# Side-chain replacements in an antibody Fv against a phage major tail protein

The starting design was an antibody Fv directed at a major tail protein of the phage TP901-1 family, possibly a single domain of it. All structures were computational models, and the binding outcomes were predicted from them rather than measured.

Target sequence: MAAVTTGKIARKYMAHFLDSGSLCGGTSGYERLGKDLEEYNVELNPDTETSKNIIGESTFKHNGYEVSSEADPYYAEADSVLSQKLQEIVDNRYTDDNLKTNAVEVHMWKEATSGAYEAYQQECYVTPTSYGGDTSGYQIPFTVNYVGERTKGTYNVTTGKFTAATSSVNTSSTGK

Starting design: VH: EVQLQQSGAELVRPGALVKLSCKASGFTFTDDTMHWVKQRPEQGLELIGWIDPENGSTIYDPKFQDKASITADTSSNTAYLQLSSLTSEDTAVYYCARVTDKPFDYWGQGTTLTVSS VL: DIKMTQSPSSMSASLGESVTITCKASRDVLEIVSWYQQKPWKSPKTLIYYSKKLADGVPSRFSGSGSGQDYSLTISSLESDDTATYYCLQLLDLPRTFGSGTKLELK

The predicted pose of the binder on its target:
Amino acid sequence: MAAVTTGKIARKYMAHFLDSGSLCGGTSGYERLGKDLEEYNVELNPDTETSKNIIGESTFKHNGYEVSSEADPYYAEADSVLSQKLQEIVDNRYTDDNLKTNAVEVHMWKEATSGAYEAYQQECYVTPTSYGGDTSGYQIPFTVNYVGERTKGTYNVTTGKFTAATSSVNTSSTGK
Amino acid sequence: EVQLQQSGAELVRPGALVKLSCKASGFTFTDDTMHWVKQRPEQGLELIGWIDPENGSTIYDPKFQDKASITADTSSNTAYLQLSSLTSEDTAVYYCARVTDKPFDYWGQGTTLTVSS
Amino acid sequence: DIKMTQSPSSMSASLGESVTITCKASRDVLEIVSWYQQKPWKSPKTLIYYSKKLADGVPSRFSGSGSGQDYSLTISSLESDDTATYYCLQLLDLPRTFGSGTKLELK
């Protein structure tokens, strides 16, 4: 068990899973991202404003977050479910709920119980941004756009199950 | 006591369809996941896929996505593996196995499938 | 797919010896590795999970180690009952993948 209780948290302990099976109306199945990535960020993209009223008082307004990630490069493999789903999306130019799925972000430095780590599940849309690549291989890079509220819970690495926390509601970007 | 009781041996013709069963007892069927594993004669273990009986979600190894269909019936605590368009490559022993925080802690006894013309 | 390269494919050893079986993952699997023993005509049995944790009822002469991409199962003080085929499995990435197996024979 790789528990990180002190010091620097290595990047590999923040794991990202994508339900690639549910893409294009398929049967749920999660796949870990990051095979070819040197970097994968969950960009919060805060929408903020600062203004002054006519009597000189400054105000701050936080309009929420537009959360996204980019998976670039993504080298396609003929027997990969995610590769097949991305190819189907590009072949049909899908723009609807065929792109919709779920992502699970797992914090492997926070073990809740044996083999279960603190995690967050969130709805998202998977959007291929190009297809082609270079002499190293065929590529279909994509963007993950996170929507709705995050559900806090745990992810058990052996069962492959996310279990929502029964009493927690995590604040998500809900801006007005 | 945890038990996984699999259905009996099958002898079938090429091109047929077969449905194997795995009846669970001694634990809450919906709390864990059920995996199916293939073992060809004198070969290693291959994972076919799994099901979460709580919601019916399934995951398949891509090699089996067009071959296998995994289902579960929570009223009978039984998981099923359906194999279609059978060929001699499908001749194997098929195991069901429970996965908890202790992976594959209980295995069924295995079901021998023979595909012969 | 993560490839689990298991070696050796087979081995012979004497009673009382210590042997080590290795698995190399094609990527870091964060110690989410388990080890199984399968005797002829029987279902596999879990020996080790999370790389190092001994499963209930498994003798302490079995031990696991490793991190990152490199994992091993060590059997100390071999007994005749240890004749079996041994498999590693990674559970972090889908599809979950077994090593090809190591057949252990005594004598």
């Amino acid at each position: 068990m790789a528990a990180v209780t002190t010091g620097k948290i290595a990047r590999k302990y923040m794991a990202h899973f994508l339900d690639s099976g549910s893409l294009c109306g398929g049967t749920s199945g999660y796949e870990r991202l990051g095979k070819d990535l040197e970097e994968y960020n969950v960009e919060l993209n805060p929408d903020t404003e600062t203004s002054k009223n006519i009597i000189g008082e400054s105000t701050f307004k936080h309009n929420g977050y537009e959360v996204s990630s980019e998976a670039d490069p993504y080298y396609a493999e003929a027997d990969s479910v995610l590769s097949q789903k991305l190819q189907e999306i590009v072949d049909n130019r899908y723009t609807d709920d065929n792109l919709k799925t779920n992502a699970v972000e797992v914090h492997m430095w926070k073990e809740a119980t044996s083999g279960a780590y603190e995690a967050y599940q969130q709805e998202c849309y998977v959007t291929p941004t190009s297809y082609g690549g270079d002499t190293s291989g065929y590529q279909i890079p994509f963007t993950v756009n996170y929507v709705g509220e995050r559900t806090k819970g745990t992810y058990n690495v052996t069962t492959g199950k996310f279990t929502a926390a029964t009493s927690s509601v995590n604040t998500s970007s809900t801006g007005k | 006591e945890v038990q996984l009781q699999q259905s009996g041996a099958e002898l079938v013709r090429p091109g047929a369809l077969v449905k194997l069963s795995c009846k669970a007892s001694g634990f809450t069927f919906t709390d864990d996941t059920m995996h199916w594993v293939k073992q060809r004669p004198e070969q290693g273990l291959e994972l076919i896929g799994w099901i979460d009986p709580e919601n019916g979600s399934t995951i398949y190894d891509p090699k089996f996505q067009d071959k296998a269909s995994i289902t579960a019936d929570t009223s009978s605590n039984t998981a099923y593996l359906q194999l279609s368009s059978l060929t001699s490559e499908d001749t194997a022993v098929y195991y069901c196995a429970r996965v908890t925080d202790k992976p594959f802690d209980y295995w069924g006894q295995g079901t021998t499938l023979t595909v012969s013309s | 797919d993560i490839k689990m390269t298991q070696s050796p494919s087979s081995m012979s050893a004497s009673l009382g010896e210590s042997v080590t079986i290795t698995c190399k993952a094609s990527r870091d699997v964060l110690e989410i590795v388990s080890w199984y023993q399968q005797k002829p005509w029987k279902s596999p049995k879990t020996l080790i999970y999370y790389s190092k944790k001994l499963a209930d009822g498994v003798p302490s002469r079995f031990s696991g180690s490793g991190s990152g991409q490199d994992y091993s199962l060590t059997i100390s003080s071999l007994e005749s009952d240890d004749t079996a085929t041994y498999y590693c499995l990674q559970l972090l990435d889908l599809p979950r993948t077994f090593g090809s197996g190591t057949k252990l024979e005594l004598k």

Numbering is sequential along each chain. Binder residues are labelled heavy or light, and all others belong to the target.

Both CDR3 loops met the target loop running from Val157 to Thr159, while heavy Asp52 and Glu54 paired with nearby Lys161. Light Asp28 formed a salt bridge with Lys12, as did light Asp93 with Arg32. Each trial was built on, and compared with, the best design so far, called the template.

## Trial 1: heavy valine 99 to glutamine, light aspartate 28 to glutamate

Predicted affinity diminished with these replacements, and the template was kept. Heavy Gln99 preserved the valine's contacts with Thr158 and Thr159 and added hydrogen bonding to Thr158. Light Glu28 still paired with Lys12 and gained a backbone hydrogen bond to Arg32. However, heavy Thr30, Asp31 and Thr33 lost hydrogen bonds to Lys161 or Thr159, so the longer side chains may have disturbed the surrounding fit.

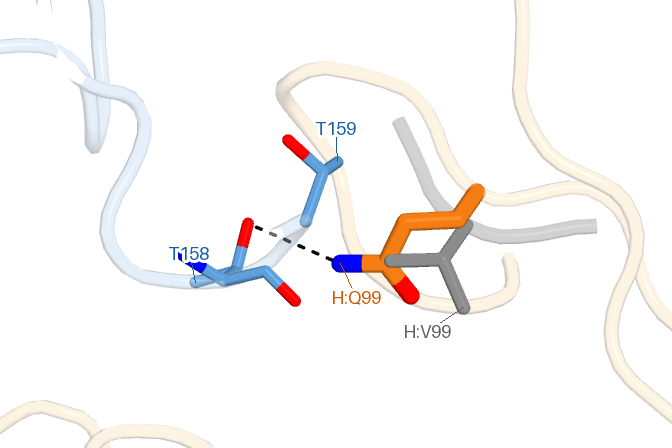
Heavy valine 99 to glutamine beside target Thr158 and Thr159, with the old side chain gray, the new one orange and target residues blue. Only one of the repeated predictions is pictured each time, with dashes for its possible hydrogen bonds; some don't hold up in repeat predictions, and the text doesn't count them.

## Trial 2: light glutamate 31 to glycine, light aspartate 93 to glutamate

With this pair, the binder was predicted to hold the target less firmly, and the template stood. Light Glu31 had touched Ala2, and light Asp93 had paired with Arg32. The variant could not be placed reliably. Glycine's flexibility or glutamate's extra length could have been responsible.

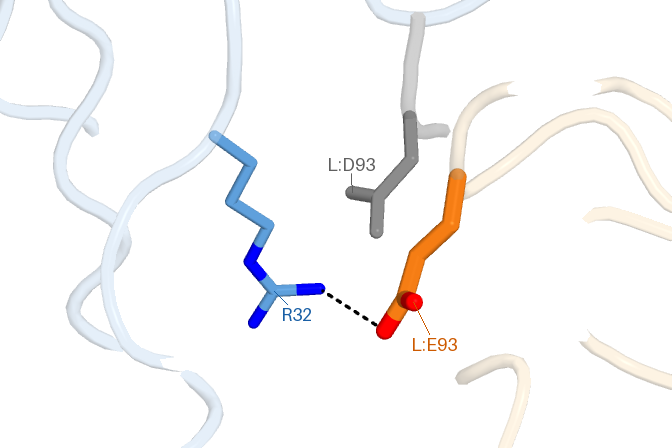
Light aspartate 93 to glutamate beside target Arg32.

## Trial 3: light leucine 91 to aspartate, light arginine 96 to tyrosine

The computed outcome was no real change in binding, and neither replacement was adopted. Light Leu91 had only grazed Val157 and Thr158, whereas aspartate hydrogen-bonded to Thr158. Light Tyr96 reproduced the arginine's hydrogen bonds to the backbone of both residues, suggesting that a neutral donor could serve in this combination. Elsewhere, light Glu31 reached Tyr13 and light Ile32 reached Met108, but heavy-chain contacts with Thr159 and Lys161 were lost.

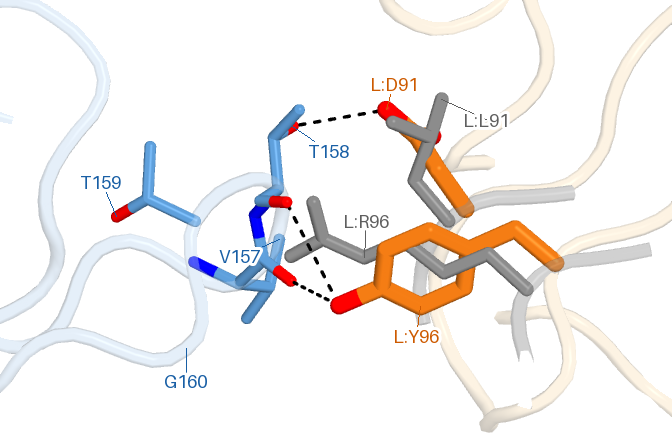
Light leucine 91 to aspartate and arginine 96 to tyrosine beside target Val157 to Gly160.

## Trial 4: heavy isoleucine 59 to glycine

This replacement was predicted to be neutral for binding and was not retained. Heavy Ile59, in CDR-H2, had rested against Gly29, while glycine made no lasting contact. The binder shifted, gaining light-chain contacts with Tyr13 and Met108 as heavy Thr33 left Thr159 and Lys161. The isoleucine therefore appeared dispensable in this template.

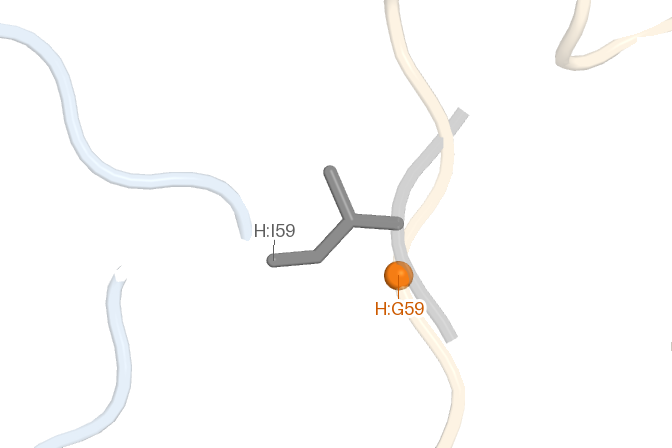
Heavy isoleucine 59 to glycine, with the old binder laid onto the new pose and no target residue near enough to draw.

## Trial 5: heavy threonine 100 to serine, light isoleucine 32 to arginine

Here, predicted binding became much worse, and both replacements were discarded. Heavy Thr100 had made a backbone hydrogen bond to Thr158, and light Ile32 had lain against Val157. No dependable arrangement emerged for the variant. A long, charged arginine plausibly suited that nonpolar contact poorly, although the serine could not be excluded as a cause.

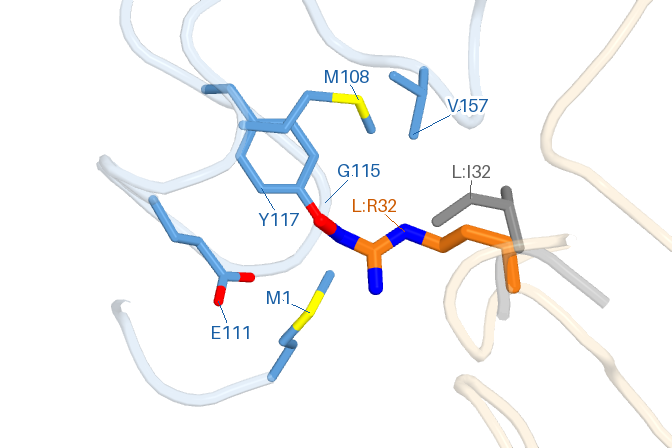
Light isoleucine 32 to arginine with target residues including Met108, Glu111, Tyr117 and Val157.

## Trial 6: light aspartate 28 to glutamine, light glutamate 31 to methionine

This pair was predicted to be strongly affinity-reducing and was dropped. Light Asp28 had paired with Lys12, and light Glu31 had contacted Ala2. The new binding position was uncertain, but both replacements removed negative charge from CDR-L1, which may have weakened its attraction to Lys12.

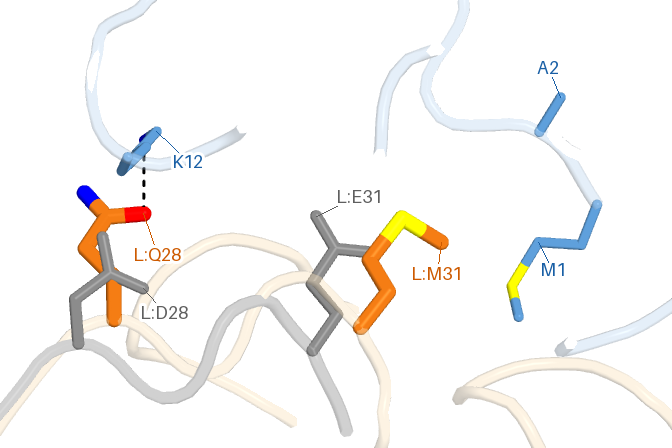
Light aspartate 28 to glutamine and glutamate 31 to methionine near target Met1, Ala2 and Lys12.

## Trial 7: light glutamate 31 to aspartate, light arginine 96 to tyrosine

Predicted affinity fell sharply, leaving the template unchanged. The replacements shortened the acid beside Ala2 and exchanged the arginine that bonded to the backbone of Val157 and Thr158. The modelled complex was too uncertain to explain the loss. Light Tyr96 had been tolerated alongside light Asp91 in trial 3, so its effect may have depended on the accompanying replacement.

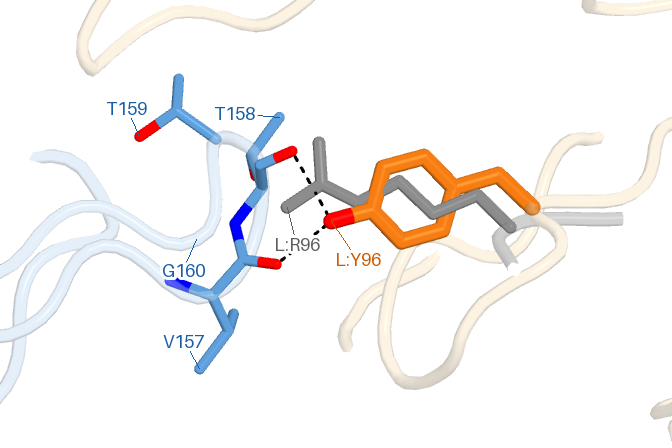
Light arginine 96 to tyrosine beside target Val157 to Gly160.

## Trial 8: heavy threonine 58 to asparagine, light aspartate 93 to glutamine

With these replacements, the binder was expected to hold the target far less firmly, and neither was kept. Heavy Thr58 had only skimmed the stretch from Thr27 to Gly29, whereas light Asp93 had formed a salt bridge with Arg32. No trustworthy placement was obtained. Removing that charge pair seemed the likelier cause, though it was not tested alone.

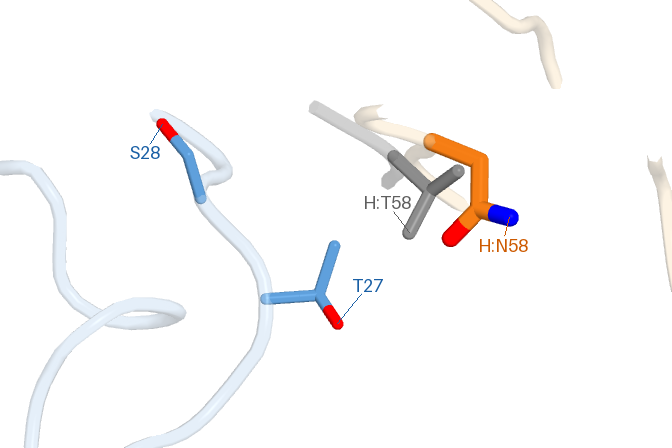
Heavy threonine 58 to asparagine near target Thr27 and Ser28.

## Trial 9: light arginine 27 to tryptophan, light leucine 91 to threonine

The predicted outcome was a gain in binding, and this design became the template. Light Arg27 had placed a positive charge close to Lys35. Tryptophan removed that likely repulsion and spread its ring along Arg32, Leu33, Gly34 and Lys35. Light Thr91, like the leucine, made only marginal contact with Val157 and Thr158. Light Leu92 also reached Phe17, while some heavy-chain contacts with Thr159 and Lys161 disappeared. The contacts pointed toward the tryptophan, but the two effects were not separated.

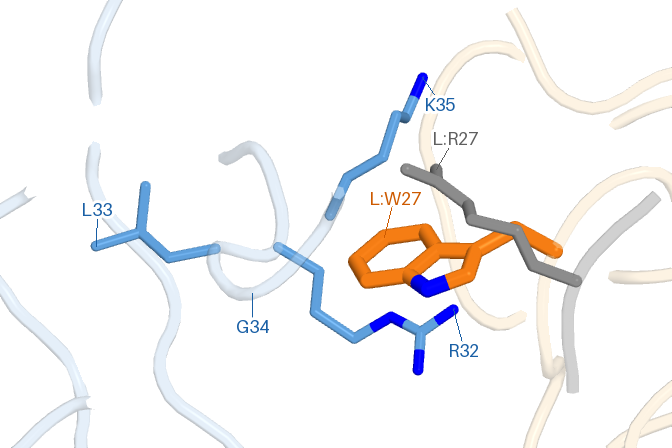
Light arginine 27 to tryptophan beside target Arg32, Leu33, Gly34 and Lys35.

## Trial 10: light leucine 92 to glutamine, light arginine 96 to tyrosine

This pair was predicted to be highly detrimental, and the template stayed. Light Leu92 had sat among Phe17, Arg32 and Val157, and light Arg96 had bonded to the backbone of Thr158 and Thr159. The variant's position could not be established. A polar amide may have been unwelcome in the leucine's largely nonpolar site, and the tyrosine may also have contributed.

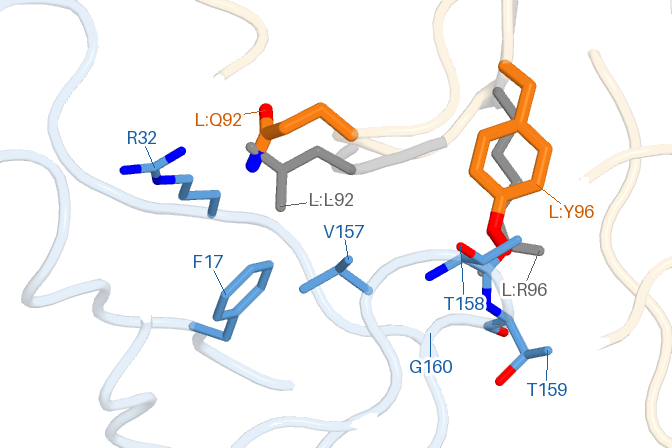
Light leucine 92 to glutamine and arginine 96 to tyrosine with target Phe17, Arg32 and Val157 to Gly160.

## Trial 11: light leucine 92 to isoleucine

In this case, predicted binding became much better, and the isoleucine was carried forward. It touched Phe17, Arg32 and Val157 just as the leucine had, so its own contacts did not explain the gain. Nearby, light Thr91 acquired a hydrogen bond to the Val157 backbone and contact with Thr158, and light Leu30 reached Arg32. Branching closer to the backbone may have seated CDR-L3 better while keeping the site hydrophobic.

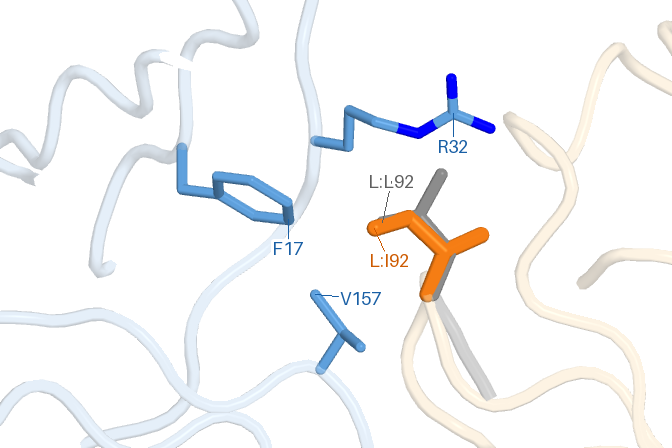
Light leucine 92 to isoleucine among target Phe17, Arg32 and Val157.

## Trial 12: light isoleucine 32 to phenylalanine, light lysine 52 to isoleucine

These replacements were predicted to be affinity-reducing and were not adopted. Light Phe32 added Tyr117 to the isoleucine's contacts with Met108 and Val157, while light Ile52 gave up the lysine's contact with Met1. Light Arg96 gained a hydrogen bond to the Val157 backbone, but light Thr91 lost its own, and light Leu30 left Arg32. The bulkier ring may have undone the seating reached in trial 11.

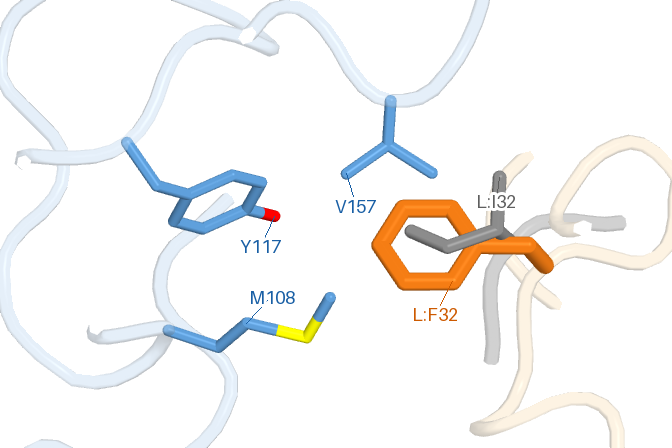
Light isoleucine 32 to phenylalanine beside target Met108, Tyr117 and Val157.

## Trial 13: light tyrosine 50 to asparagine, light leucine 94 to tryptophan

Predicted affinity improved, and both replacements entered the template. Light Tyr50 had contacted Gly115 and Val157 and hydrogen-bonded to Thr158, whereas asparagine only brushed that region. Light Leu94 had scarcely reached Tyr30, but tryptophan covered Gly21, Gly29, Tyr30, Glu31 and Val81. Heavy His35, Ile59 and Pro62 also gained contacts. The glycines probably left room for the broad ring, although its contribution was not isolated.

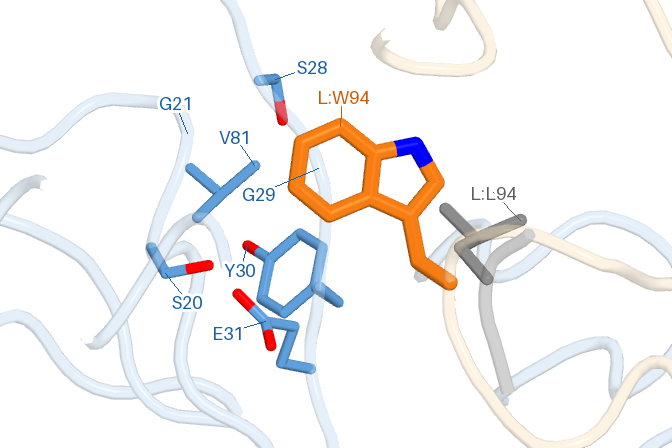
Light leucine 94 to tryptophan with target residues including Gly21, Gly29, Tyr30, Glu31 and Val81.

## Trial 14: light glutamate 31 to aspartate

With this replacement, the binder was predicted to hold the target about as firmly, and the glutamate was kept. In this template, light Glu31 formed a salt bridge with Lys12 and a hydrogen bond to Tyr13. The shorter aspartate lost both and only grazed Met1 and Tyr13. Those bonds apparently added little, perhaps because light Asp28 already paired with Lys12.

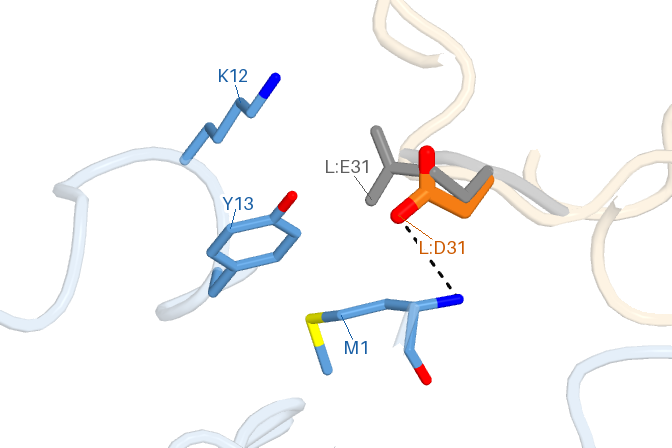
Light glutamate 31 to aspartate near target Met1, Lys12 and Tyr13.

## The best design

The best design came from trial 13 and carried light Trp27, Asn50, Thr91, Ile92 and Trp94, with the heavy chain unchanged. Its interface was modelled with confidence, and its predicted binding was far better than that of the start.

Final design: VH: EVQLQQSGAELVRPGALVKLSCKASGFTFTDDTMHWVKQRPEQGLELIGWIDPENGSTIYDPKFQDKASITADTSSNTAYLQLSSLTSEDTAVYYCARVTDKPFDYWGQGTTLTVSS VL: DIKMTQSPSSMSASLGESVTITCKASWDVLEIVSWYQQKPWKSPKTLIYNSKKLADGVPSRFSGSGSGQDYSLTISSLESDDTATYYCLQTIDWPRTFGSGTKLELK

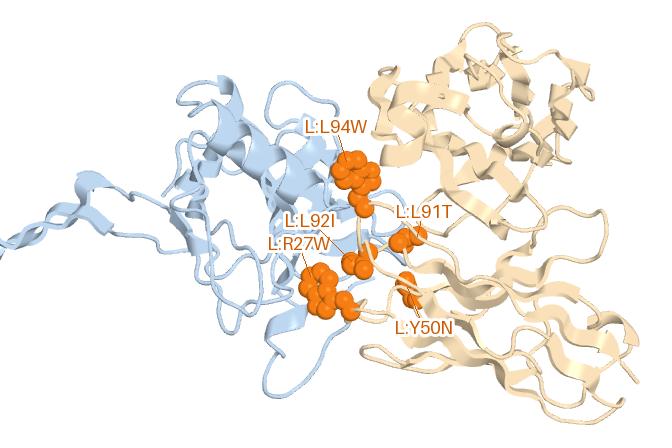
The whole final complex, with the target pale blue, the binder pale orange and side chains that differ from the start as orange spheres.

## What the predictions favored

The clearest preference was for isoleucine at light 92, against Phe17, Arg32, Met108 and Val157. Improved designs also placed broad, uncharged rings at light 27, along Arg32 to Lys35, and at light 94, around Tyr30. Light Thr91 and Arg96 donated hydrogen bonds to the backbone of Val157 and Thr158, while heavy Trp50 and Val99 contacted Thr159. Aspartates at light 28, light 93 and heavy 52 matched Lys12, Arg32 and Lys161. Either acid was tolerated at light 31 in the best design.

The predictions argued against positive charge beside Lys35, glutamine at light 92, a bulky or charged residue at light 32, and lengthening or neutralizing the aspartates at light 28 and 93. Tyrosine at light 96 was also a risk. These cautions all rested on paired replacements and so remained inferences.